Engineer: The target is a DUF3237 family protein from Bacillales, possibly just one domain of it: MPKLLYKISGRFVKIDEIGNIPGGERKNFHFMGDCEGEQLKGTLRGVDYALTKDGTVHIHIHELFTTDQGEKITIERNGHSLPSEDPDMILLEGTGRAGTGSSRLAWLNEVPIVWKAWINRKDVHFSAEVYHS

The starting antibody Fv, numbered sequentially along its heavy (H:) and light (L:) chains, is: VH: EVQLQESGPSLVKPSQTLSLTCSVTGDLVADYQWSWIRKFPGNKLEYMGYIDYDGNTYYHPSLKSRISITRDTSKNQYYLQLNSVTTEDTATYYCARAQLIYWGQGTSVTVSS VL: DIVLTQSPATLSVTPGDSVSLSCRASQSVDLDLHWYQQKSHESPRLLIKYALMLISGIPSRFSGSGSGTDFTLSINSVETEDFGMYFCQQTDSKPSTFGGGTKLEIK

Here is the predicted structure of the unmutated complex.
Amino acid sequence: MPKLLYKISGRFVKIDEIGNIPGGERKNFHFMGDCEGEQLKGTLRGVDYALTKDGTVHIHIHELFTTDQGEKITIERNGHSLPSEDPDMILLEGTGRAGTGSSRLAWLNEVPIVWKAWINRKDVHFSAEVYHS
Amino acid sequence: EVQLQESGPSLVKPSQTLSLTCSVTGDLVADYQWSWIRKFPGNKLEYMGYIDYDGNTYYHPSLKSRISITRDTSKNQYYLQLNSVTTEDTATYYCARAQLIYWGQGTSVTVSS
Amino acid sequence: DIVLTQSPATLSVTPGDSVSLSCRASQSVDLDLHWYQQKSHESPRLLIKYALMLISGIPSRFSGSGSGTDFTLSINSVETEDFGMYFCQQTDSKPSTFGGGTKLEIK
Repeated sequence: MPKLLYKISGRFVKIDEIGNIPGGERKNFHFMGDCEGEQLKGTLRGVDYALTKDGTVHIHIHELFTTDQGEKITIERNGHSLPSEDPDMILLEGTGRAGTGSSRLAWLNEVPIVWKAWINRKDVHFSAEVYHS
Repeated sequence: EVQLQESGPSLVKPSQTLSLTCSVTGDLVADYQWSWIRKFPGNKLEYMGYIDYDGNTYYHPSLKSRISITRDTSKNQYYLQLNSVTTEDTATYYCARAQLIYWGQGTSVTVSS
Repeated sequence: DIVLTQSPATLSVTPGDSVSLSCRASQSVDLDLHWYQQKSHESPRLLIKYALMLISGIPSRFSGSGSGTDFTLSINSVETEDFGMYFCQQTDSKPSTFGGGTKLEIK
């Protein structure tokens, strides 16, 4: 059973509209968030190098999590959109890996993560949950 | 509740060493990054350096030859030592926890003959 | 070192006015820009982290905007407890640096 590591309350801050490229339509979504978890509290920021192809959004995220302690964690996530009956909601899921030099959080280097996210197209805010797989 | 309190001399003579203590309650010094910041007359703030959760330090380049930041996790304290002070080191000195959300009340230090 | 230029140096307003304080960086600091309030005889208080994120417990009349080199702290309907000094700080590049401050005072 996946264990919840932290929840993200986030917002989009900038969109780079790249346009159509080989393989689909590219947009870069810059975002920030507050993170709440038992061992992982802090702020994150990142960029989703999103590629939309055949109605599916393919997710590639690089993000930096800075903990309240001052520790830095690099996180790479990949994922995709899921079918949604609400045309205003984008449902996402995927996997990822974390890396850190923190001794307290060195266990993060050894574990894959899974995640899901909920985005309302008409809102700059999103929610996500990140799990230890 | 996290609280930080600076202590040390309010008057130091030129060429001497300024030594300050930050006493911490509510958090463990061992678990966080801790900073020293000073405010000069005229409202200029300078970030002096930090000691992190692993005991590694960072110092402002202009101070590197004469600054030392250390900690004693058993006393839950961390320290600033600034060698060879001049009147230009006259300032209010603050200790602060990483992300600078928790600050001490500050201690005024005058360097004068 | 990255120089942060705050303007105006002094801003005189009546309670109820809305104001904007500017911080300009000598080179891009991305979103690594933070805003502090300091009242007389008090320590600085963090208001906004990473340009945009309001700190828990800070009134919602405070907001931040900007990225790169141009940043703004906005106060919607200034209250009497808001008068004091405001500083920006960048943490993008070492050494971390602060702006020279804006004094918000009663007209």

Analyst: Every structure and binding effect discussed here is inferred by computation, not observed.

Engineer: What does H:p.Tyr32Gln, in CDR-H1, do to the starting design?

Analyst: It is predicted to be severely damaging. H:Tyr32 rests against the target's Asp68 and Gln69, whereas the glutamine variant cannot be placed with confidence. A flexible amide may be a poor replacement for the broad ring that meets this target loop.

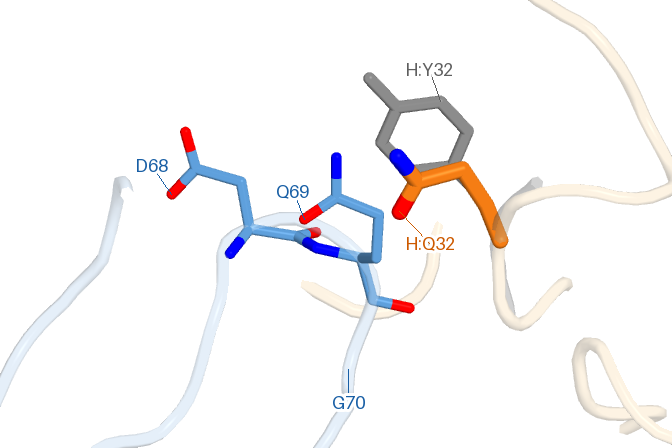
H:p.Tyr32Gln overlaid on the earlier pose near target Asp68, Gln69 and Gly70, with the old side chain gray, the new one orange and target residues blue. Throughout, dashed lines are the polar contacts of just the one model drawn; only those that persist from model to model count as bonds in the text.

Engineer: How about H:p.Tyr53Leu in CDR-H2 together with L:p.Tyr50Arg in CDR-L2?

Analyst: The pair ranks far worse than the start. H:Tyr53 lies against the target's Glu71 and Ser102, and L:Tyr50 against its Met32 and Thr43. With both rings gone, no reliable binding arrangement emerges, and I cannot say which loss matters more.

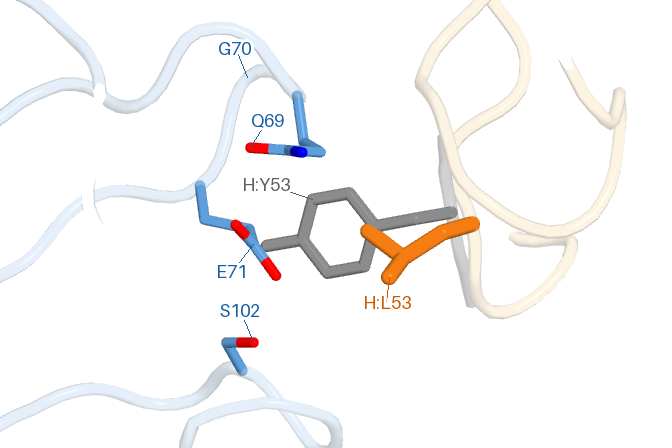
H:p.Tyr53Leu overlaid on the earlier pose, with target Gln69, Gly70, Glu71 and Ser102.

Engineer: And H:p.Tyr53Lys alone?

Analyst: Computed binding goes down sharply. Lysine might seem a natural partner for the target's Glu71, which the tyrosine touches, but the variant has no dependable pose to show such a pairing. A nearby opposite charge is evidently not enough, perhaps because shielding a charged group from water is costly.

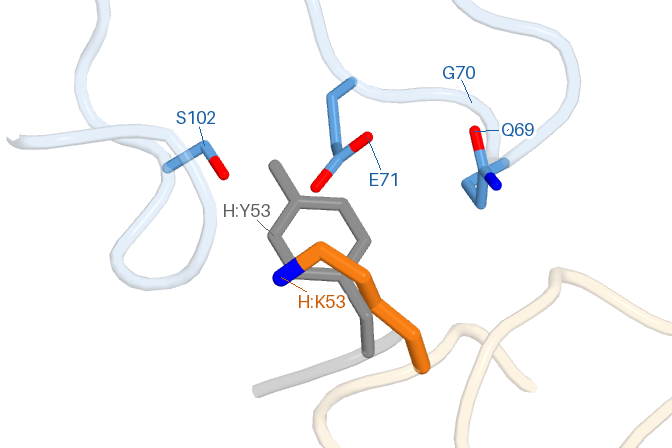
H:p.Tyr53Lys with target Gln69, Gly70, Glu71 and Ser102.

Engineer: What happens with H:p.Tyr53Met?

Analyst: It is predicted to be advantageous and becomes the running best. Where tyrosine touches the target's Glu71 and Ser102, methionine keeps Glu71, gives up Ser102 and reaches Gln69 and Arg104. I infer that a flexible, uncharged chain fits well along these long polar side chains. Lysine is flexible too, but would bring a positive charge toward Arg104.

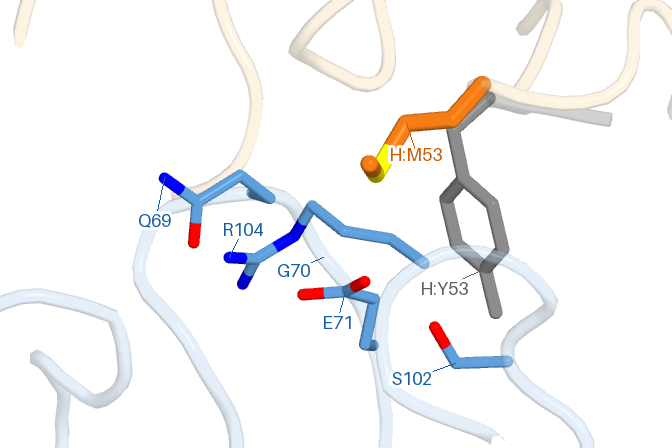
H:p.Tyr53Met with target Gln69, Gly70, Glu71, Ser102 and Arg104.

Engineer: With H:Met53 carried forward, what does L:p.Tyr50Gly do?

Analyst: This variant is expected to be a weaker binder. Tyrosine covers the target's Met32 and Thr43, while glycine only grazes Met32. The neighboring framework residue L:Lys49 also loses its salt bridge to the target's Asp34 and its hydrogen bond to Thr43. The ring may therefore both supply contact surface and help position its neighbor.

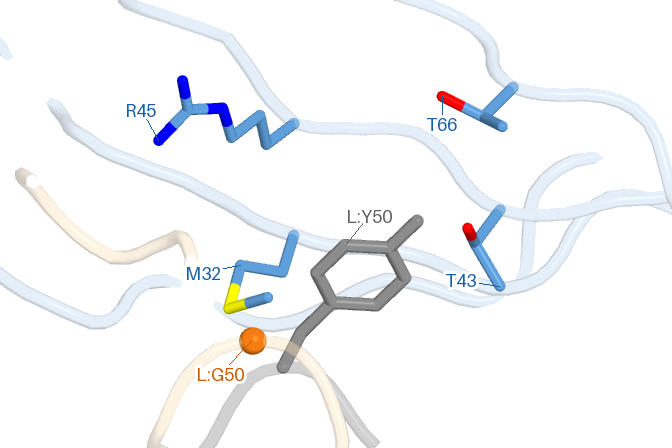
L:p.Tyr50Gly with target Met32, Thr43, Arg45 and Thr66.

Engineer: How does H:p.Asp31His in CDR-H1 fare?

Analyst: It ranks far below the running best. Either side chain merely brushes the target's Gln69, so local contacts do not explain that. The differences appear on the light chain: L:Tyr50 leaves the target's Thr43, leans on Arg45 and hydrogen-bonds to Thr66, while L:Lys49 loses its bonds to Asp34 and Thr43. The new contacts do not seem to make up for the old ones.

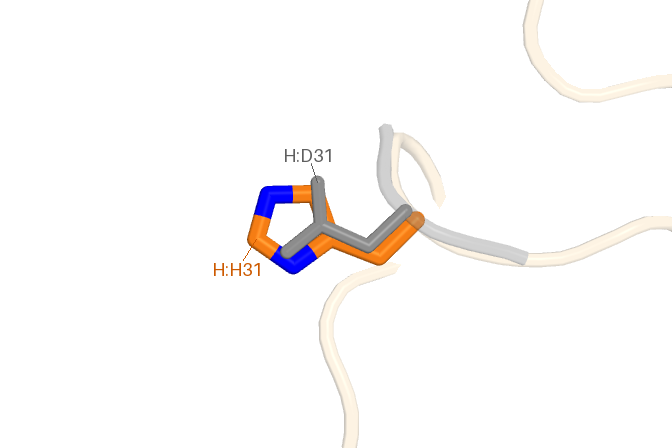
H:p.Asp31His, with no target residue near enough to draw.

Engineer: What about L:p.Leu31Asp in CDR-L1 with L:p.Leu52Lys in CDR-L2?

Analyst: Together they are predicted to be strongly deleterious. In the running best, both leucines touch the target's Met32, and L:Leu52 also touches Val13. The variant has no trustworthy pose. Putting charges on a hydrophobic patch is a plausible cause, though the substitutions cannot be judged separately.

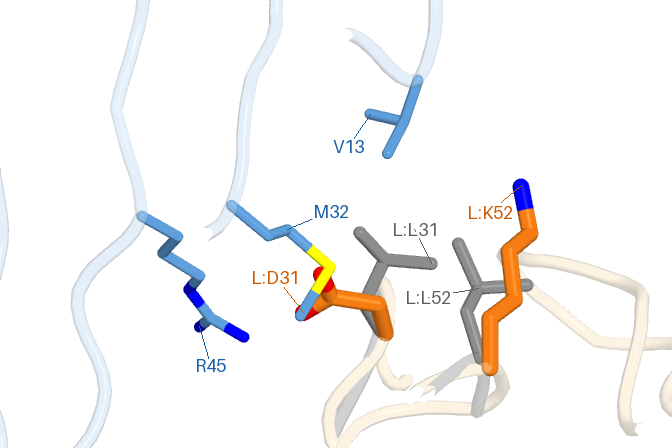
L:p.Leu31Asp and L:p.Leu52Lys overlaid on the earlier pose, with target Val13, Met32 and Arg45.

Engineer: What is the effect of L:p.Asp32Ile, also in CDR-L1?

Analyst: Computed binding drops steeply. The aspartate forms a salt bridge with the target's Arg45. Isoleucine still lies against that arginine but offers nothing to its charge, which suggests that this position needs electrostatic pairing more than mere contact.

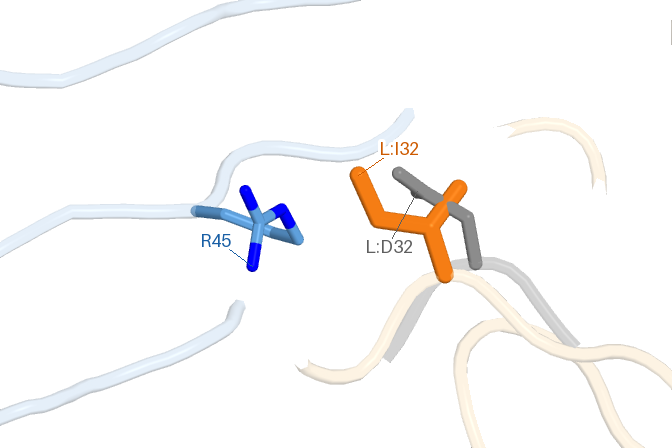
L:p.Asp32Ile with target Arg45.

Engineer: And L:p.Leu31Tyr, next door?

Analyst: This one ranks better and is the new running best. Leucine and tyrosine both sit against the target's Met32, so the partner is unchanged. Aromatic rings often pair favorably with methionine's polarizable sulfur, and a broader face on Met32 could account for the gain.

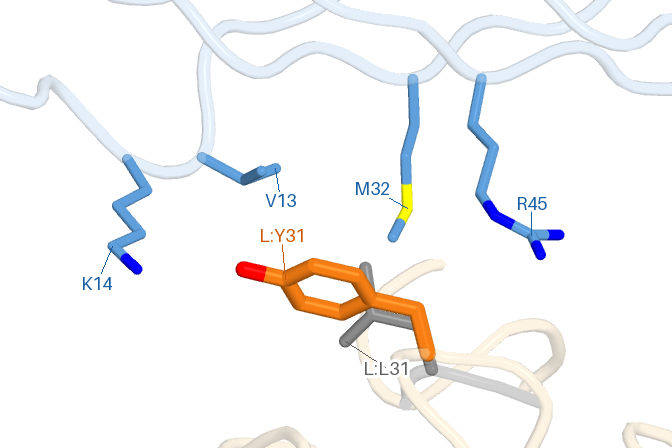
L:p.Leu31Tyr with target Val13, Lys14, Met32 and Arg45.

Engineer: With L:Tyr31 kept, how do H:p.Arg97Phe in CDR-H3 and L:p.Leu52Met perform together?

Analyst: The variant is expected to be a much weaker binder. Beforehand, H:Arg97 has only a glancing contact with the target's Asp68, and L:Leu52 nestles against Val13 and Met32. Afterward, the placement is uncertain. The arginine may support its own loop, or the hydrophobic patch may prefer leucine's branched shape, but this pair cannot settle which.

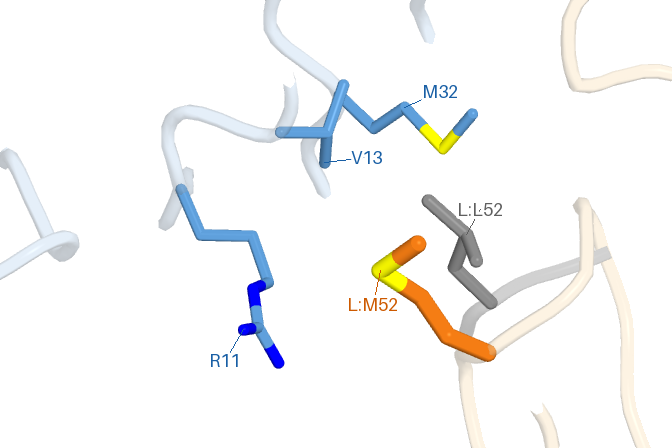
L:p.Leu52Met with target Arg11, Val13 and Met32.

Engineer: What about H:p.Tyr32Glu with H:p.Arg97Lys?

Analyst: The combination is predicted to be heavily damaging. It yields no credible pose to replace the ring's contacts with the target's Asp68 and Gln69 or the arginine's light touch on Asp68. Glutamate would bring a like charge near Asp68, and losing H:Tyr32 is already costly in the glutamine variant. Whether the lysine adds harm is unknown.

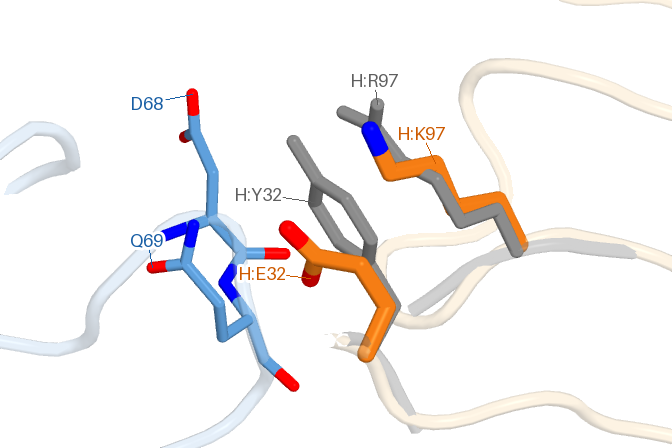
H:p.Tyr32Glu and H:p.Arg97Lys overlaid on the earlier pose, with target Asp68 and Gln69.

Engineer: How does H:p.Ile101Arg in CDR-H3 do alongside L:p.Tyr31Leu?

Analyst: That variant ranks far worse. Neither isoleucine nor arginine at H:101 makes lasting contact with the target. The restored leucine touches the target's Met32, as tyrosine does, but L:Lys49 loses its hydrogen bond to Thr43. The reversion undoes an earlier gain, and the arginine may add an indirect cost.

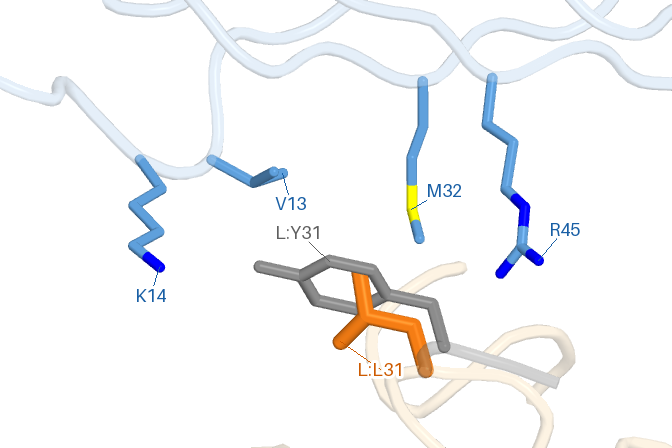
L:p.Tyr31Leu with target Val13, Lys14, Met32 and Arg45.

Engineer: What does H:p.Trp34Arg in CDR-H1 do?

Analyst: It is predicted to be roughly neutral, so the running best stands. Neither side chain consistently reaches the target. Elsewhere, H:Gln99 gains a hydrogen bond to the backbone of the target's Thr67, while Thr43 loses its hydrogen bond from L:Lys49 and its contact with L:Met53. These shifts may cancel out.

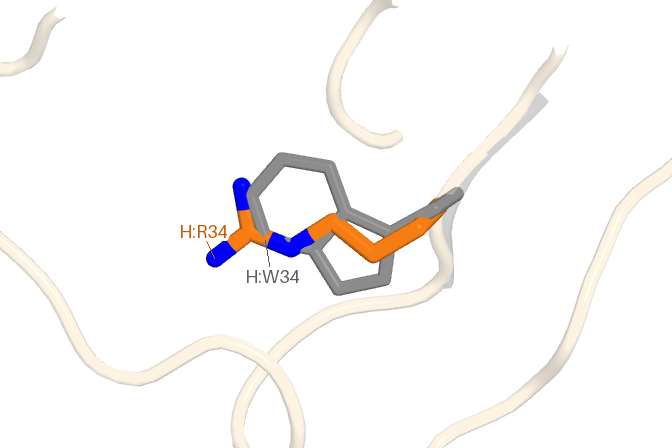
H:p.Trp34Arg, with no target residue within drawing range.

Engineer: And the framework substitution L:p.Lys49His with L:p.Met53Tyr in CDR-L2?

Analyst: Computed binding falls a long way. L:Lys49 normally bonds to the target's Asp34 and Thr43, and L:Met53 lies over Met32, Gly33 and Thr43. The variant's orientation is unresolved. Histidine is shorter than lysine and mostly uncharged, and tyrosine may be too bulky against this strand, so either could be responsible.

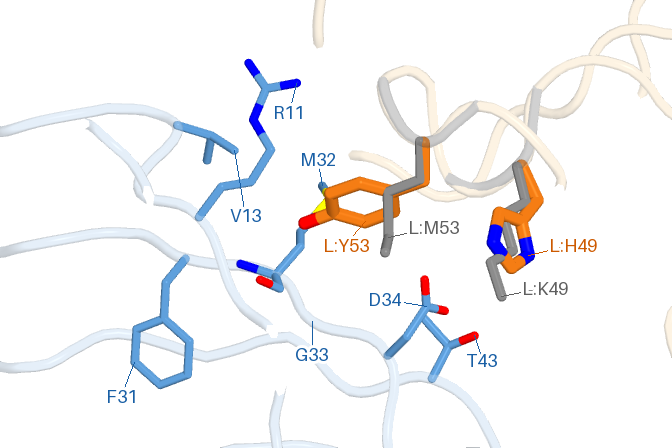
L:p.Met53Tyr and L:p.Lys49His overlaid on the earlier pose, with target Arg11, Val13, Phe31, Met32, Gly33, Asp34 and Thr43.

Engineer: What if H:p.Trp34Arg is combined with L:p.Ile55Val in CDR-L2?

Analyst: The pair is predicted to be beneficial, and both substitutions enter the running best. Neither position steadily touches the target, before or after. H:Gln99 again gains its hydrogen bond to the backbone of the target's Thr67, but now the Thr43 contacts survive. Since H:Arg34 alone is about neutral, the smaller valine seems to make the difference in this background, perhaps by letting its loop settle. Its effect without the arginine is unknown.

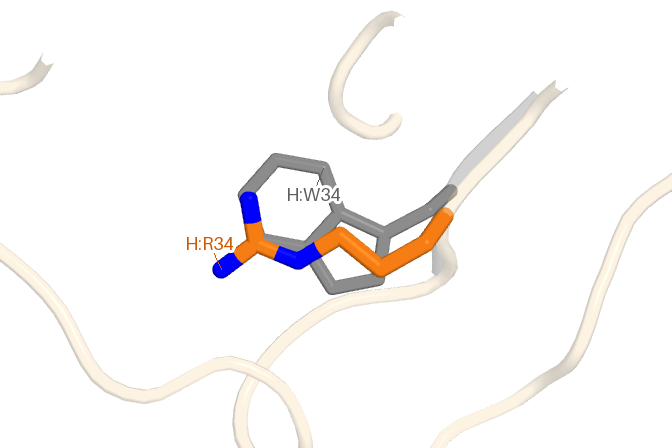
H:p.Trp34Arg in the paired variant, with no target residue close enough to show.

Engineer: On that design, how does H:p.Ala98Leu in CDR-H3 fare?

Analyst: It ranks worse. Alanine tucks against the target's Gln69, whereas leucine meets Gly70 instead. The adjacent H:Gln99 loses both its hydrogen bond to the Thr67 backbone and its contact with Asp68. The extra bulk probably pushes the two loops out of their close fit.

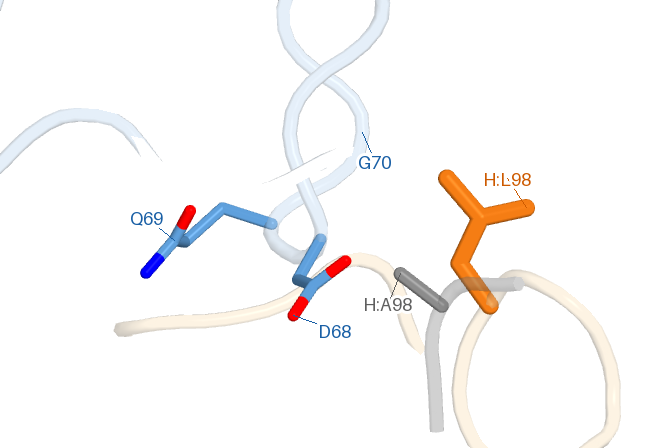
H:p.Ala98Leu with target Asp68, Gln69 and Gly70.

Engineer: And H:p.Ile101Leu?

Analyst: It is predicted to be tolerated, ranking about level, and is not carried forward. Neither residue keeps a contact with the target, and exchanging these similarly sized hydrophobic side chains presumably disturbs little.

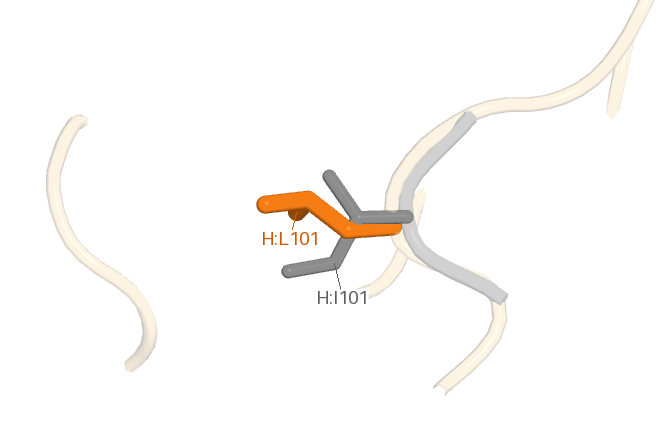
H:p.Ile101Leu, with no target residue near enough to appear.

Engineer: Which design is best overall?

Analyst: The one carrying H:p.Trp34Arg, H:p.Tyr53Met, L:p.Leu31Tyr and L:p.Ile55Val. It ranks far better than the start, and its interface is predicted with confidence. Its sequence is: VH: EVQLQESGPSLVKPSQTLSLTCSVTGDLVADYQRSWIRKFPGNKLEYMGYIDMDGNTYYHPSLKSRISITRDTSKNQYYLQLNSVTTEDTATYYCARAQLIYWGQGTSVTVSS VL: DIVLTQSPATLSVTPGDSVSLSCRASQSVDYDLHWYQQKSHESPRLLIKYALMLVSGIPSRFSGSGSGTDFTLSINSVETEDFGMYFCQQTDSKPSTFGGGTKLEIK

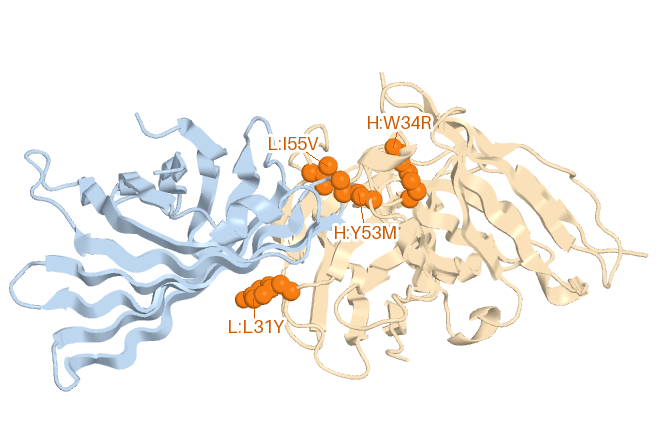
The whole final complex, with the target pale blue, the binder pale orange and side chains that differ from the start as orange spheres.

Engineer: So what does this target want from a binder?

Analyst: On the target's strands, the predictions favor hydrophobic cover bordered by matched charges. Met32 is the hub, met by aromatic rings at L:Tyr31 and L:Tyr50 and by nonpolar chains at L:Leu52 and L:Met53, with L:Leu52 also covering Val13. The target's Arg45 takes acidic partners, L:Asp30 and L:Asp32, while Asp34 and Thr43 take the long, positive L:Lys49.

Around the target's Asp68 and Gln69, they favor a ring at H:Tyr32, a small residue at H:Ala98 and hydrogen bonds to the target backbone, from H:Gln33 to Gln69 and from H:Gln99 to Thr67. Flexible, uncharged H:Met53 suits Gln69, Glu71 and Arg104, and beside it H:Asp54 hydrogen-bonds to the target's Ser103.

They disfavor removing the rings at H:32 or L:50, losing the acid at L:32, placing lysine at H:53 and adding bulk at H:98. Charges on the Val13 and Met32 patch also look risky, though that evidence comes only from paired substitutions. Even peripheral changes, such as histidine at H:31, can be costly, so the predictions favor checking that a substitution leaves the contacts with the target's Asp34 and Thr43 intact.